Nanobody substitutions against a dinitrogenase iron-molybdenum cofactor biosynthesis domain-containing protein from Bacillota

Target sequence: MKICVSSTGNSIEGSVDGRFGRCRYFCIIDDASGEVSVVENRGCLSPGGAGVAAAQQVVDEGIDCLITGNLGPNAMEILNAAGVKTYSAPGLGIGKAVDMLKSGQLEQITSPVSHHFGMRHGGGGQG

Starting nanobody, numbered sequentially rather than by an antibody scheme: EVQLVESGGGLVQAGGSLRLSCVASGINVRSNALAWYRQPPGNERDWVATIFLELTLYADSVKGRFTVSRDNAKNTLYLQMNSLEPEDTATYYCWDFDNKIWGQGTLVTVSS

The two are predicted to dock like this:
Amino acid sequence: MKICVSSTGNSIEGSVDGRFGRCRYFCIIDDASGEVSVVENRGCLSPGGAGVAAAQQVVDEGIDCLITGNLGPNAMEILNAAGVKTYSAPGLGIGKAVDMLKSGQLEQITSPVSHHFGMRHGGGGQG
Amino acid sequence: EVQLVESGGGLVQAGGSLRLSCVASGINVRSNALAWYRQPPGNERDWVATIFLELTLYADSVKGRFTVSRDNAKNTLYLQMNSLEPEDTATYYCWDFDNKIWGQGTLVTVSS
């Protein structure tokens, strides 16, 4: 199982970044092979569509599970279409978040940050 | 200039325990993704355990018996091996995912 974590920084900080599209790094952990890598999020510098670009990068890495915070509707659509399961753990240590995922203790993200009912009032959210 | 030096291997009876050390230089064990691998005689190198920040991962064959850890002050990675079995006989290597460097290895022989 390949697990991707949106990270607030390099390995020294070790925290889940709640900003999916604007995080600087993705930590990729393969829990079957024990491989660990850190890659830059190519979308974080995009003037628009950072969430879409980040979601495409996650899909291209062959990720099974994503640990992050908030997802915009377009990013979530791309991730869902690719079969990527998404989970929320903003601010947690990366290792704790992965342990909680593997023990079934993380909440799956089922809705994007945008509200679908009635009025289209969005709070600020990632796209 | 990155170096990883394993030690602590030897002969041990089945059911016994052994602790391996991997002393690192040129990196910080606190922040790098590090692993133990082992190569049984005549076989391919197999993954054993990974440590990255507070994350630890284990191969199924060693889960509950082996513990990976580190001492940041000594810049050393450890593998505590308990309840050893003859199939644990191998040369054990430490690996740095960030720099892609292997140690020289330390031989563990588990006799029945």

Every structure and binding effect described here is computed, not measured.

1. What happens to binding if we go with Leu55 to Val, Leu57 to Phe and Phe97 to Asn in the binder? Result: Predicted binding gets much weaker. In the starting design, our incumbent, Leu55 in CDR2 rests against target Ile29, Gly95 and Val98, Leu57 against target Asp31 and Lys102, and Phe97 in CDR3 against target Glu35. The candidate has no reliable placement on the target, and the blame cannot be divided among its substitutions.

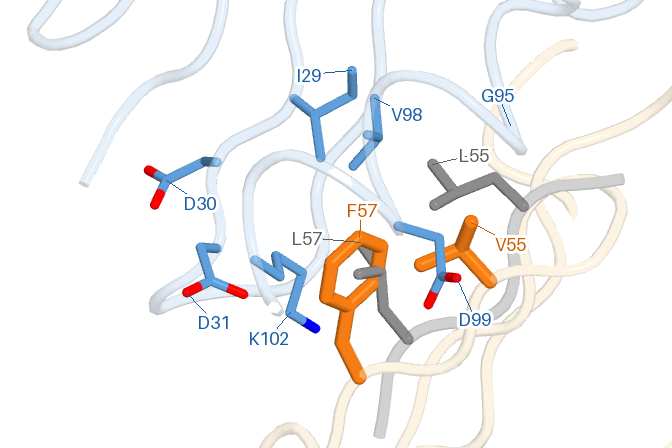
Leu57 to Phe and Leu55 to Val near target Ile29, Asp31, Val98 and Lys102, with old side chains gray, new ones orange and target residues blue. The close-ups each come from a single predicted structure, whose polar contacts are dashed; the text counts only contacts that most of the models share.

2. Would Ala33 to Ile, Glu54 to Leu and Leu55 to Phe be considered an affinity-maturing change? Result: No, predicted affinity erodes sharply. The incumbent's Ala33 in CDR1 touches target Val36, while its Glu54 and Leu55 both meet target Gly95. Added bulk or the lost charge may be responsible, but no dependable complex emerges to show which.

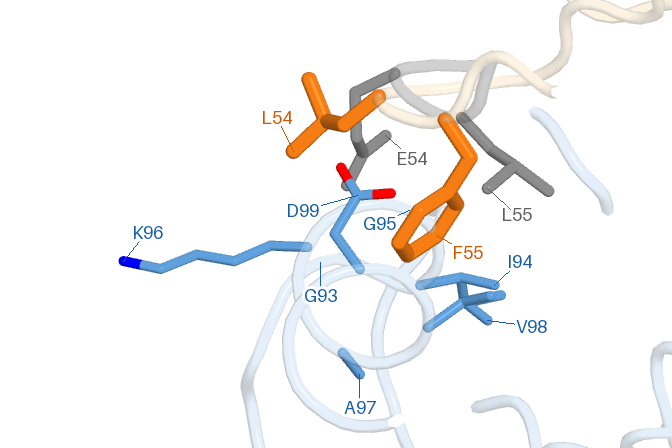
Leu55 to Phe and Glu54 to Leu, overlaid on the earlier pose near target Gly95, Lys96 and Val98.

3. Would the variant with Ser31 to Gln and Leu55 to Val be preferred over the incumbent for engaging the target? Result: Yes, it is predicted to bind better. Ser31 in CDR1 only grazes target Ser11 and Ile12, whereas the longer Gln hydrogen-bonds to target Glu13. Val55 keeps target Gly95 and Val98 but loses Ile29. Binder Phe52 trades target Cys27 for Ile12 and Ile29, and binder Leu53 also picks up Ile12. The new hydrogen bond or the repacking could explain the gain. Both substitutions carry forward.

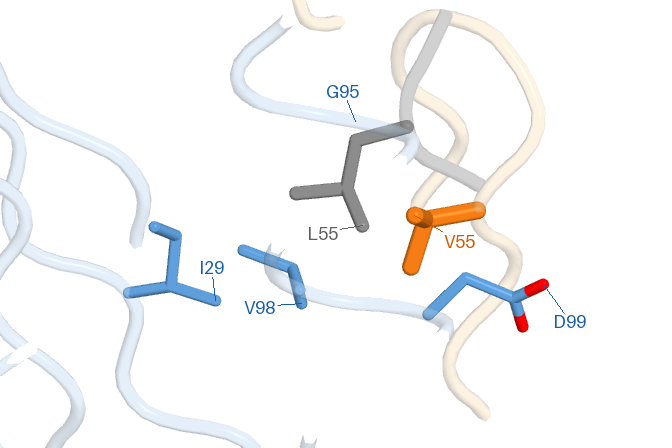
Leu55 to Val beside target Ile29, Gly95, Val98 and Asp99.

4. How would binding shift if the binder took on Asn32 to Asp and Glu54 to Val? Result: It would likely weaken a great deal. Asn32 in CDR1 just brushes target Ile12, and Glu54 lies against target Gly95. Moving a negative charge to 32 while making 54 hydrophobic leaves no credible binding arrangement, and these sparse contacts do not explain why.

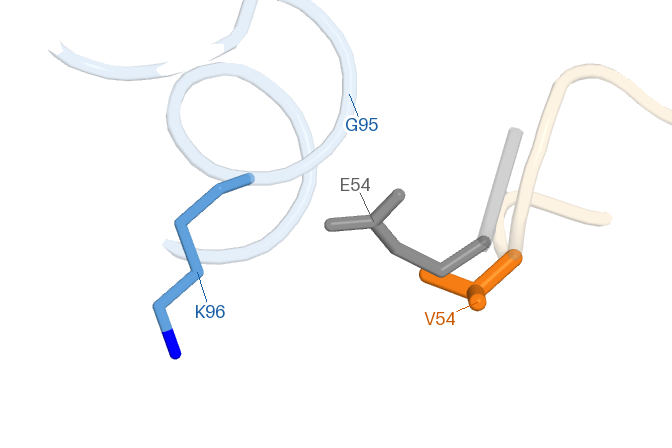
Glu54 to Val, overlaid on the earlier pose near target Gly95 and Lys96.

5. What happens to binding with Thr50 to Ile, Leu53 to Trp and Phe97 to Tyr? Result: Modelled binding falls steeply. Thr50 in CDR2 hydrogen-bonds to the backbone of target Gly34, which an Ile side chain cannot do. Leu53 contacts target Ile12 and Gly95, and Phe97 contacts target Glu35 and Val36; both replacements need more room. With the candidate's position uncertain, any of these could be the cause.

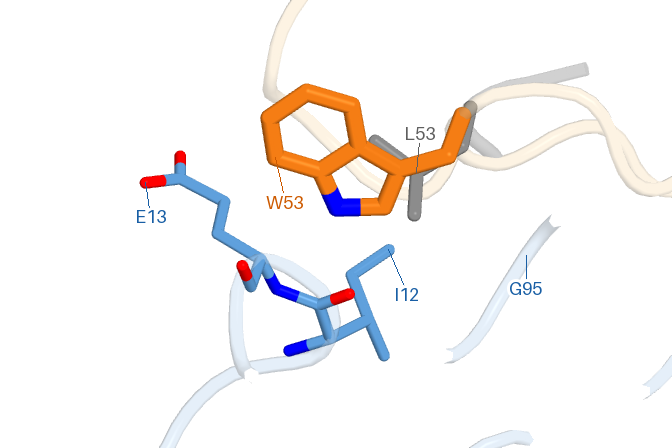
Leu53 to Trp beside target Ile12, Glu13 and Gly95.

6. Would Gln31 to Ser, Glu54 to Asp and Val55 to Leu count as affinity-maturing? Result: Yes, computed affinity improves. Ser31 gives up the bond to target Glu13 and touches Ser11, while Leu55 regains target Ile29. Binder Phe52 moves from target Ile12 and Ile29 to Cys27 and Val38. Where Glu54 merely touched target Gly95, Asp54 also meets Gly93 and hydrogen-bonds to the backbone of Ile94, Gly95 and Lys96. These begin a helix, where exposed backbone NH groups suit a carboxylate, and the shorter side chain apparently positions it better.

This candidate becomes the incumbent. Because the other two substitutions are reversions, Asp54 alone accounts for its predicted advantage over the starting design.

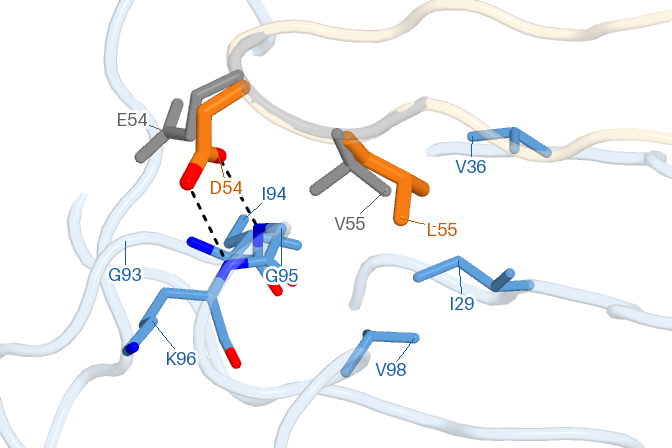
Glu54 to Asp and Val55 to Leu near target Ile29, Ile94, Gly95 and Lys96, with the old binder overlaid on the new pose.

7. Would the variant with Ser31 to Asn and Phe52 to Leu be preferred for engaging the target? Result: No, the incumbent is predicted to bind better. Ser31 touches target Ser11, but Asn31 finds no consistent partner. Phe52 in CDR2 covers target Cys27, Val36 and Val38, a hydrophobic strand surface that the smaller Leu only skims. Either loss could contribute.

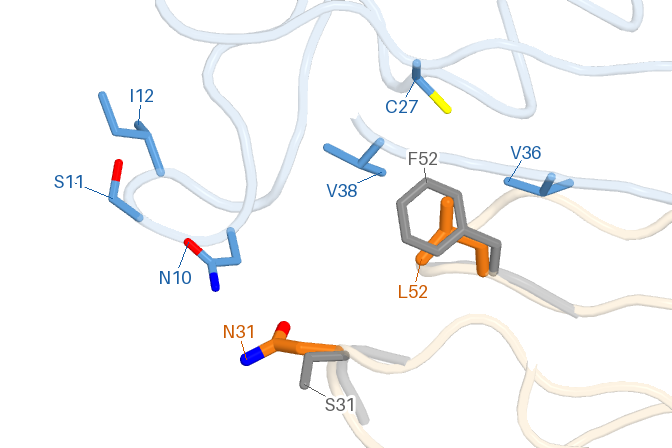
Phe52 to Leu and Ser31 to Asn near target Ser11, Cys27, Val36 and Val38.

8. How would binding shift with Ser31 to His, Thr50 to His and Leu57 to Lys? Result: It would probably weaken severely. Rings replace the small hydroxyl side chains that meet target Ser11 and the Gly34 backbone. Lys57 might in principle pair with target Asp31, which Leu57 touches, but no trustworthy complex is found and the effects cannot be separated.

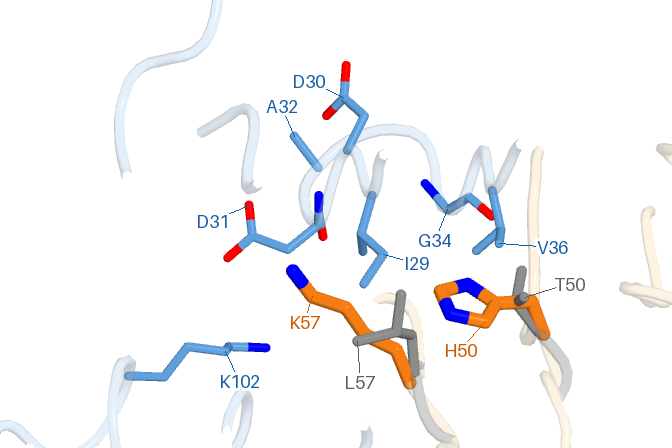
Leu57 to Lys and Thr50 to His, overlaid on the earlier pose near target Asp31, Gly34 and Lys102.

9. What happens to binding if we go with Asp54 to Ser and Phe97 to Lys? Result: It is expected to get far weaker, with no well-defined placement on the target. Ser lacks the carboxylate that grips the backbone of target Ile94 through Lys96. Lys removes the ring lying on target Gly34 and Glu35, and any attraction to Glu35 evidently fails to rescue the pair.

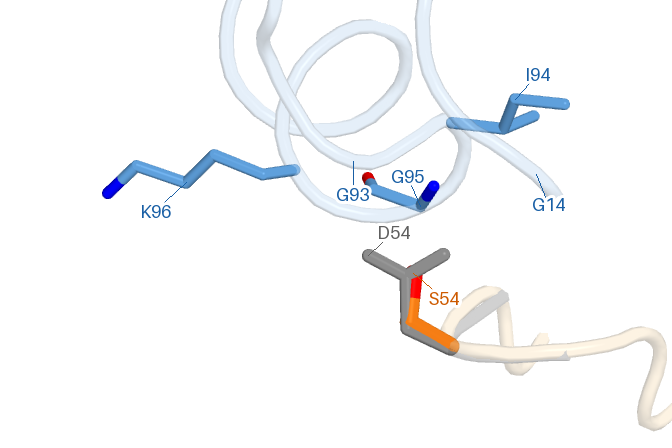
Asp54 to Ser, overlaid on the earlier pose near target Ile94, Gly95 and Lys96.

10. Would Asp54 to Asn be considered affinity-maturing? Result: No, it erodes predicted affinity. Asn still touches target Gly93 and bonds to the Gly95 backbone, but the bonds to Ile94 and Lys96 disappear. The two side chains are nearly the same size, so the loss probably comes from exchanging a charged pair of acceptor oxygens for a neutral amide.

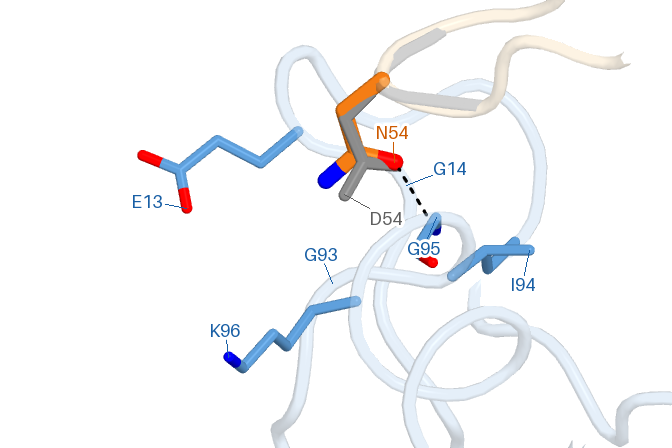
Asp54 to Asn beside target Gly93, Ile94, Gly95 and Lys96.

11. Would the variant with Ser31 to Asn and Asp54 to Leu be preferred over the incumbent? Result: No, the incumbent binds far better in the prediction. Asn31 only grazes target Ser11 and Ile12. Leu54, whose side chain cannot hydrogen-bond, makes no lasting contact at all. Binder Leu55 also loses target Gly95, although Phe97 gains target Val36. Losing the helix bonds is a plausible cause, but Asn31 may share responsibility.

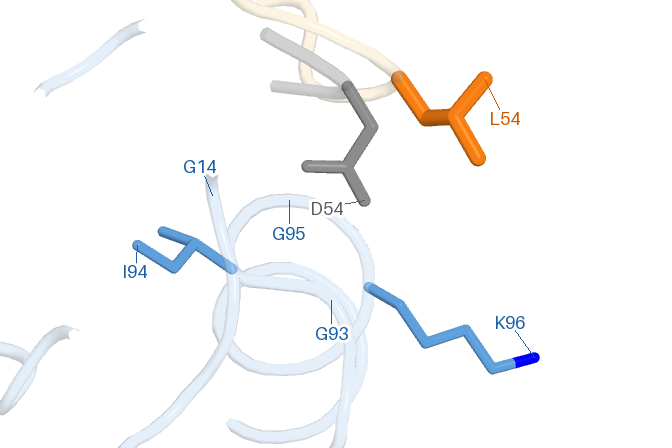
Asp54 to Leu beside target Gly93, Ile94, Gly95 and Lys96.

12. How would binding shift if the binder took on Phe52 to Leu alone? Result: It would likely weaken. Leu keeps target Val36 but loses Cys27 and Val38. The penalty seen in candidate 7 therefore does not require Asn31. Hydrophobicity alone seems insufficient here, probably because the broad ring covers more surface.

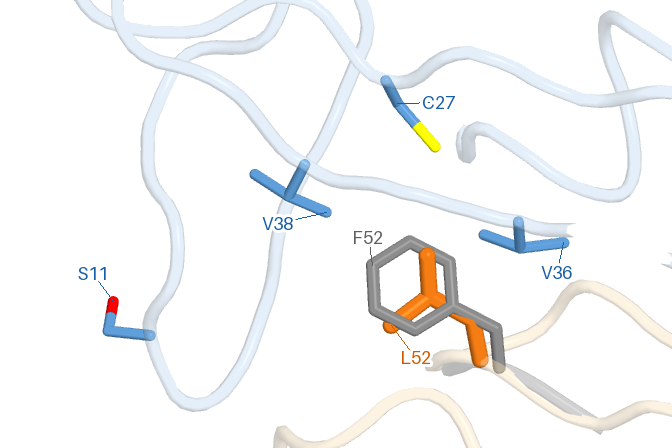
Phe52 to Leu beside target Cys27, Val36 and Val38.

13. What happens to binding with Phe52 to His, Asp54 to His and Phe97 to Arg? Result: Predicted binding drops heavily, and the binder has no convincing position. A smaller, polar ring replaces the one on target Cys27, Val36 and Val38, the carboxylate at the target helix is gone, and a flexible cation replaces the ring on target Gly34 and Glu35. Their individual costs are unresolved.

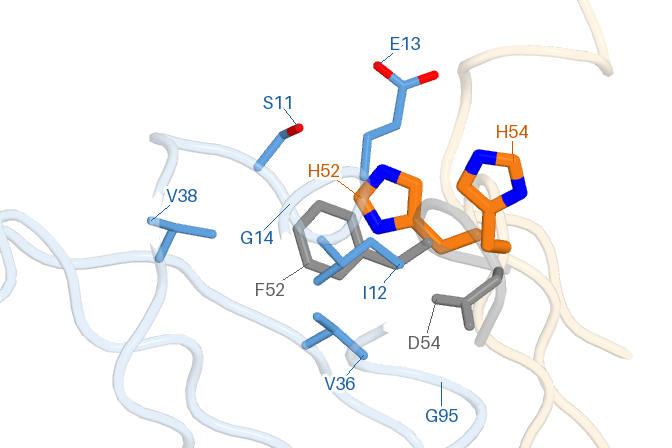
Asp54 to His and Phe52 to His near target Ile12, Val36, Val38 and Gly95.

14. Would Phe52 to His with Asp54 to Arg mature affinity? Result: No, computed affinity erodes greatly, even with Phe97 intact. His is more polar than the Phe covering the target's valines, and Arg offers donors and positive charge where Asp accepts bonds from the target backbone. Both look mismatched, though no reliable complex is available to confirm it.

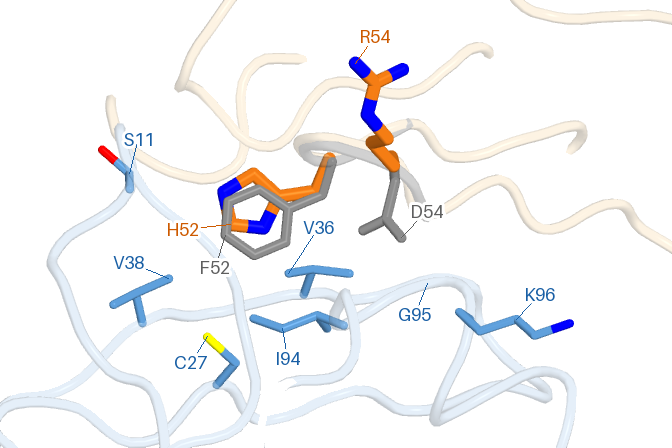
Asp54 to Arg and Phe52 to His, overlaid on the earlier pose near target Val36, Val38, Gly95 and Lys96.

15. Would the variant with Thr50 to Leu and Phe97 to Glu be preferred for engaging the target? Result: No, the incumbent is strongly favored in the prediction. Leu lacks the hydroxyl that can bond to the backbone of target Gly34, and Glu97 could be repelled by target Glu35, where Phe97 rests. The candidate's placement is uncertain, so both explanations remain guesses.

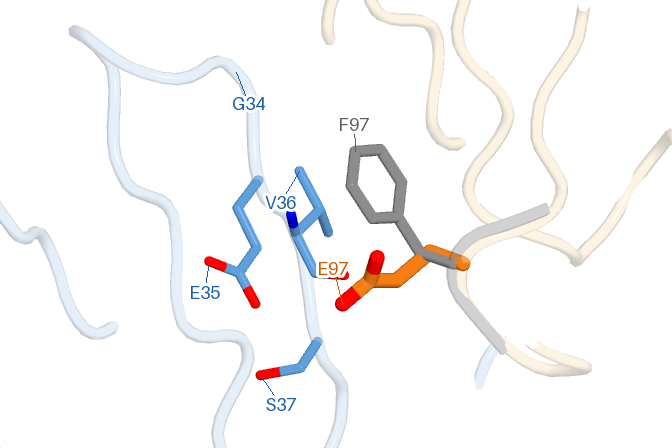
Phe97 to Glu, overlaid on the earlier pose near target Gly34, Glu35 and Val36.

16. How would binding shift with Asp54 to His alone? Result: It would probably weaken drastically. His loses the bonds to target Ile94, Gly95 and Lys96 and makes only glancing contact with target Asp99. The penalty exceeds that of Asn, presumably because the bulkier, mostly neutral ring preserves none of the backbone bonding.

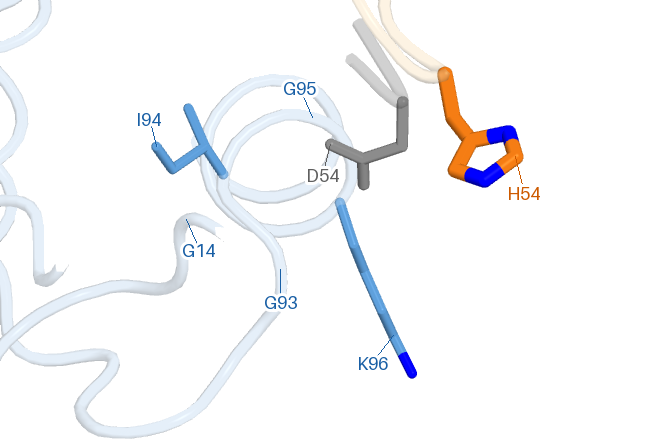
Asp54 to His beside target Gly93, Ile94, Gly95 and Lys96.

17. What happens to binding if we go with Leu53 to Glu? Result: Predicted binding improves. Leu53 in CDR2 touches only target Gly14, whereas Glu53 lies against target Gly93 and Gly95 and hydrogen-bonds to the backbone of Ile94, Gly95 and Lys96. It takes over the role of binder Asp54, which leaves target Gly93 and settles against Lys96. Binder Phe52 exchanges target Cys27 and Val38 for Ile94 and Gly95. The gain may come from keeping a carboxylate at the helix start while neighboring residues pack against the helix. Glu53 joins the incumbent.

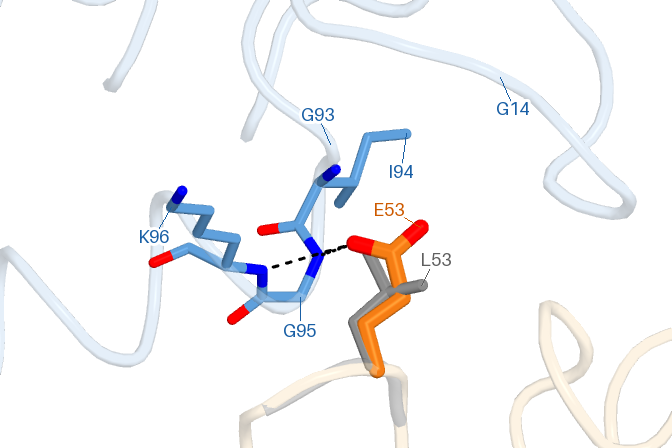
Leu53 to Glu near target Gly93, Ile94, Gly95 and Lys96, with the old binder overlaid on the new pose.

18. Would Phe52 to Met be considered affinity-maturing? Result: No, predicted affinity declines. Met keeps target Ile94 and Gly95 but swaps Val36 for Ile12, which binder Ala33 now also touches. A flexible chain seems less able than the ring to span the target's strand and helix, so Phe52 stays.

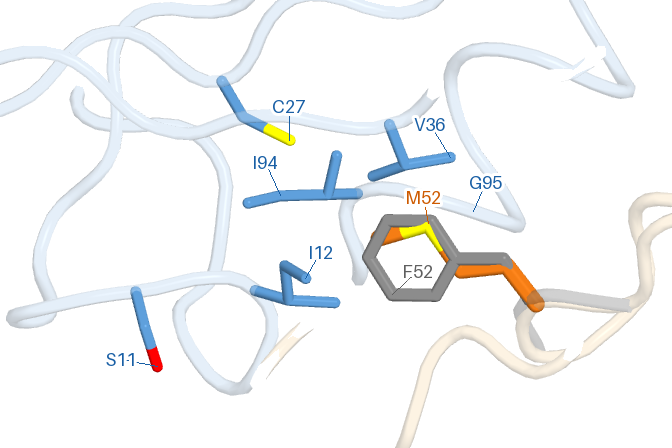
Phe52 to Met beside target Ile12, Val36, Ile94 and Gly95.

The best design overall is candidate 17, which differs from the start by Leu53 to Glu and Glu54 to Asp. It is predicted to bind far better than the start, with a confidently modelled interface.

Final sequence: EVQLVESGGGLVQAGGSLRLSCVASGINVRSNALAWYRQPPGNERDWVATIFEDLTLYADSVKGRFTVSRDNAKNTLYLQMNSLEPEDTATYYCWDFDNKIWGQGTLVTVSS

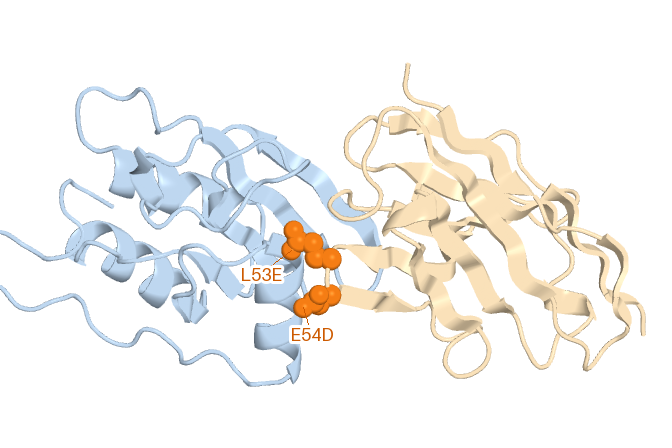
The whole final complex, with the target pale blue, the binder pale orange and side chains that differ from the start as orange spheres.

What does this target want from a binder? The predictions favor a well-placed carboxylate at the backbone of target Ile94, Gly95 and Lys96. Binder Glu53 supplies it in the final design, as Asp54 did earlier. Charge alone seems insufficient, since Glu54 does not make these bonds. While position 54 holds this role, Asn and especially His fare worse. In the final design, Asp54 rests against target Lys96 and Asp99, and the nearby like charge of Asp99 is a possible liability.

At binder position 52, the predictions favor Phe over Leu or Met, with its ring spanning target Val36, Ile94 and Gly95. Binder Leu55 adds packing on target Gly95, Val98 and Asp99, and Leu57 on target Asp31 and Lys102. Along the target's strand, binder Thr50 bonds to the Gly34 backbone, Ala33 touches Val36, and Phe97 covers Glu35 and Val36. The binder's framework Trp47 lies on target Ala32 through Gly34, and its CDR3 Asp98 bonds to target Ser11 and touches Ile12.

The predictions argue most clearly against removing the carboxylate at the helix or the ring at 52. They also disfavor every candidate that replaces binder Thr50 or Phe97, although those substitutions always come with others and their individual costs are unknown.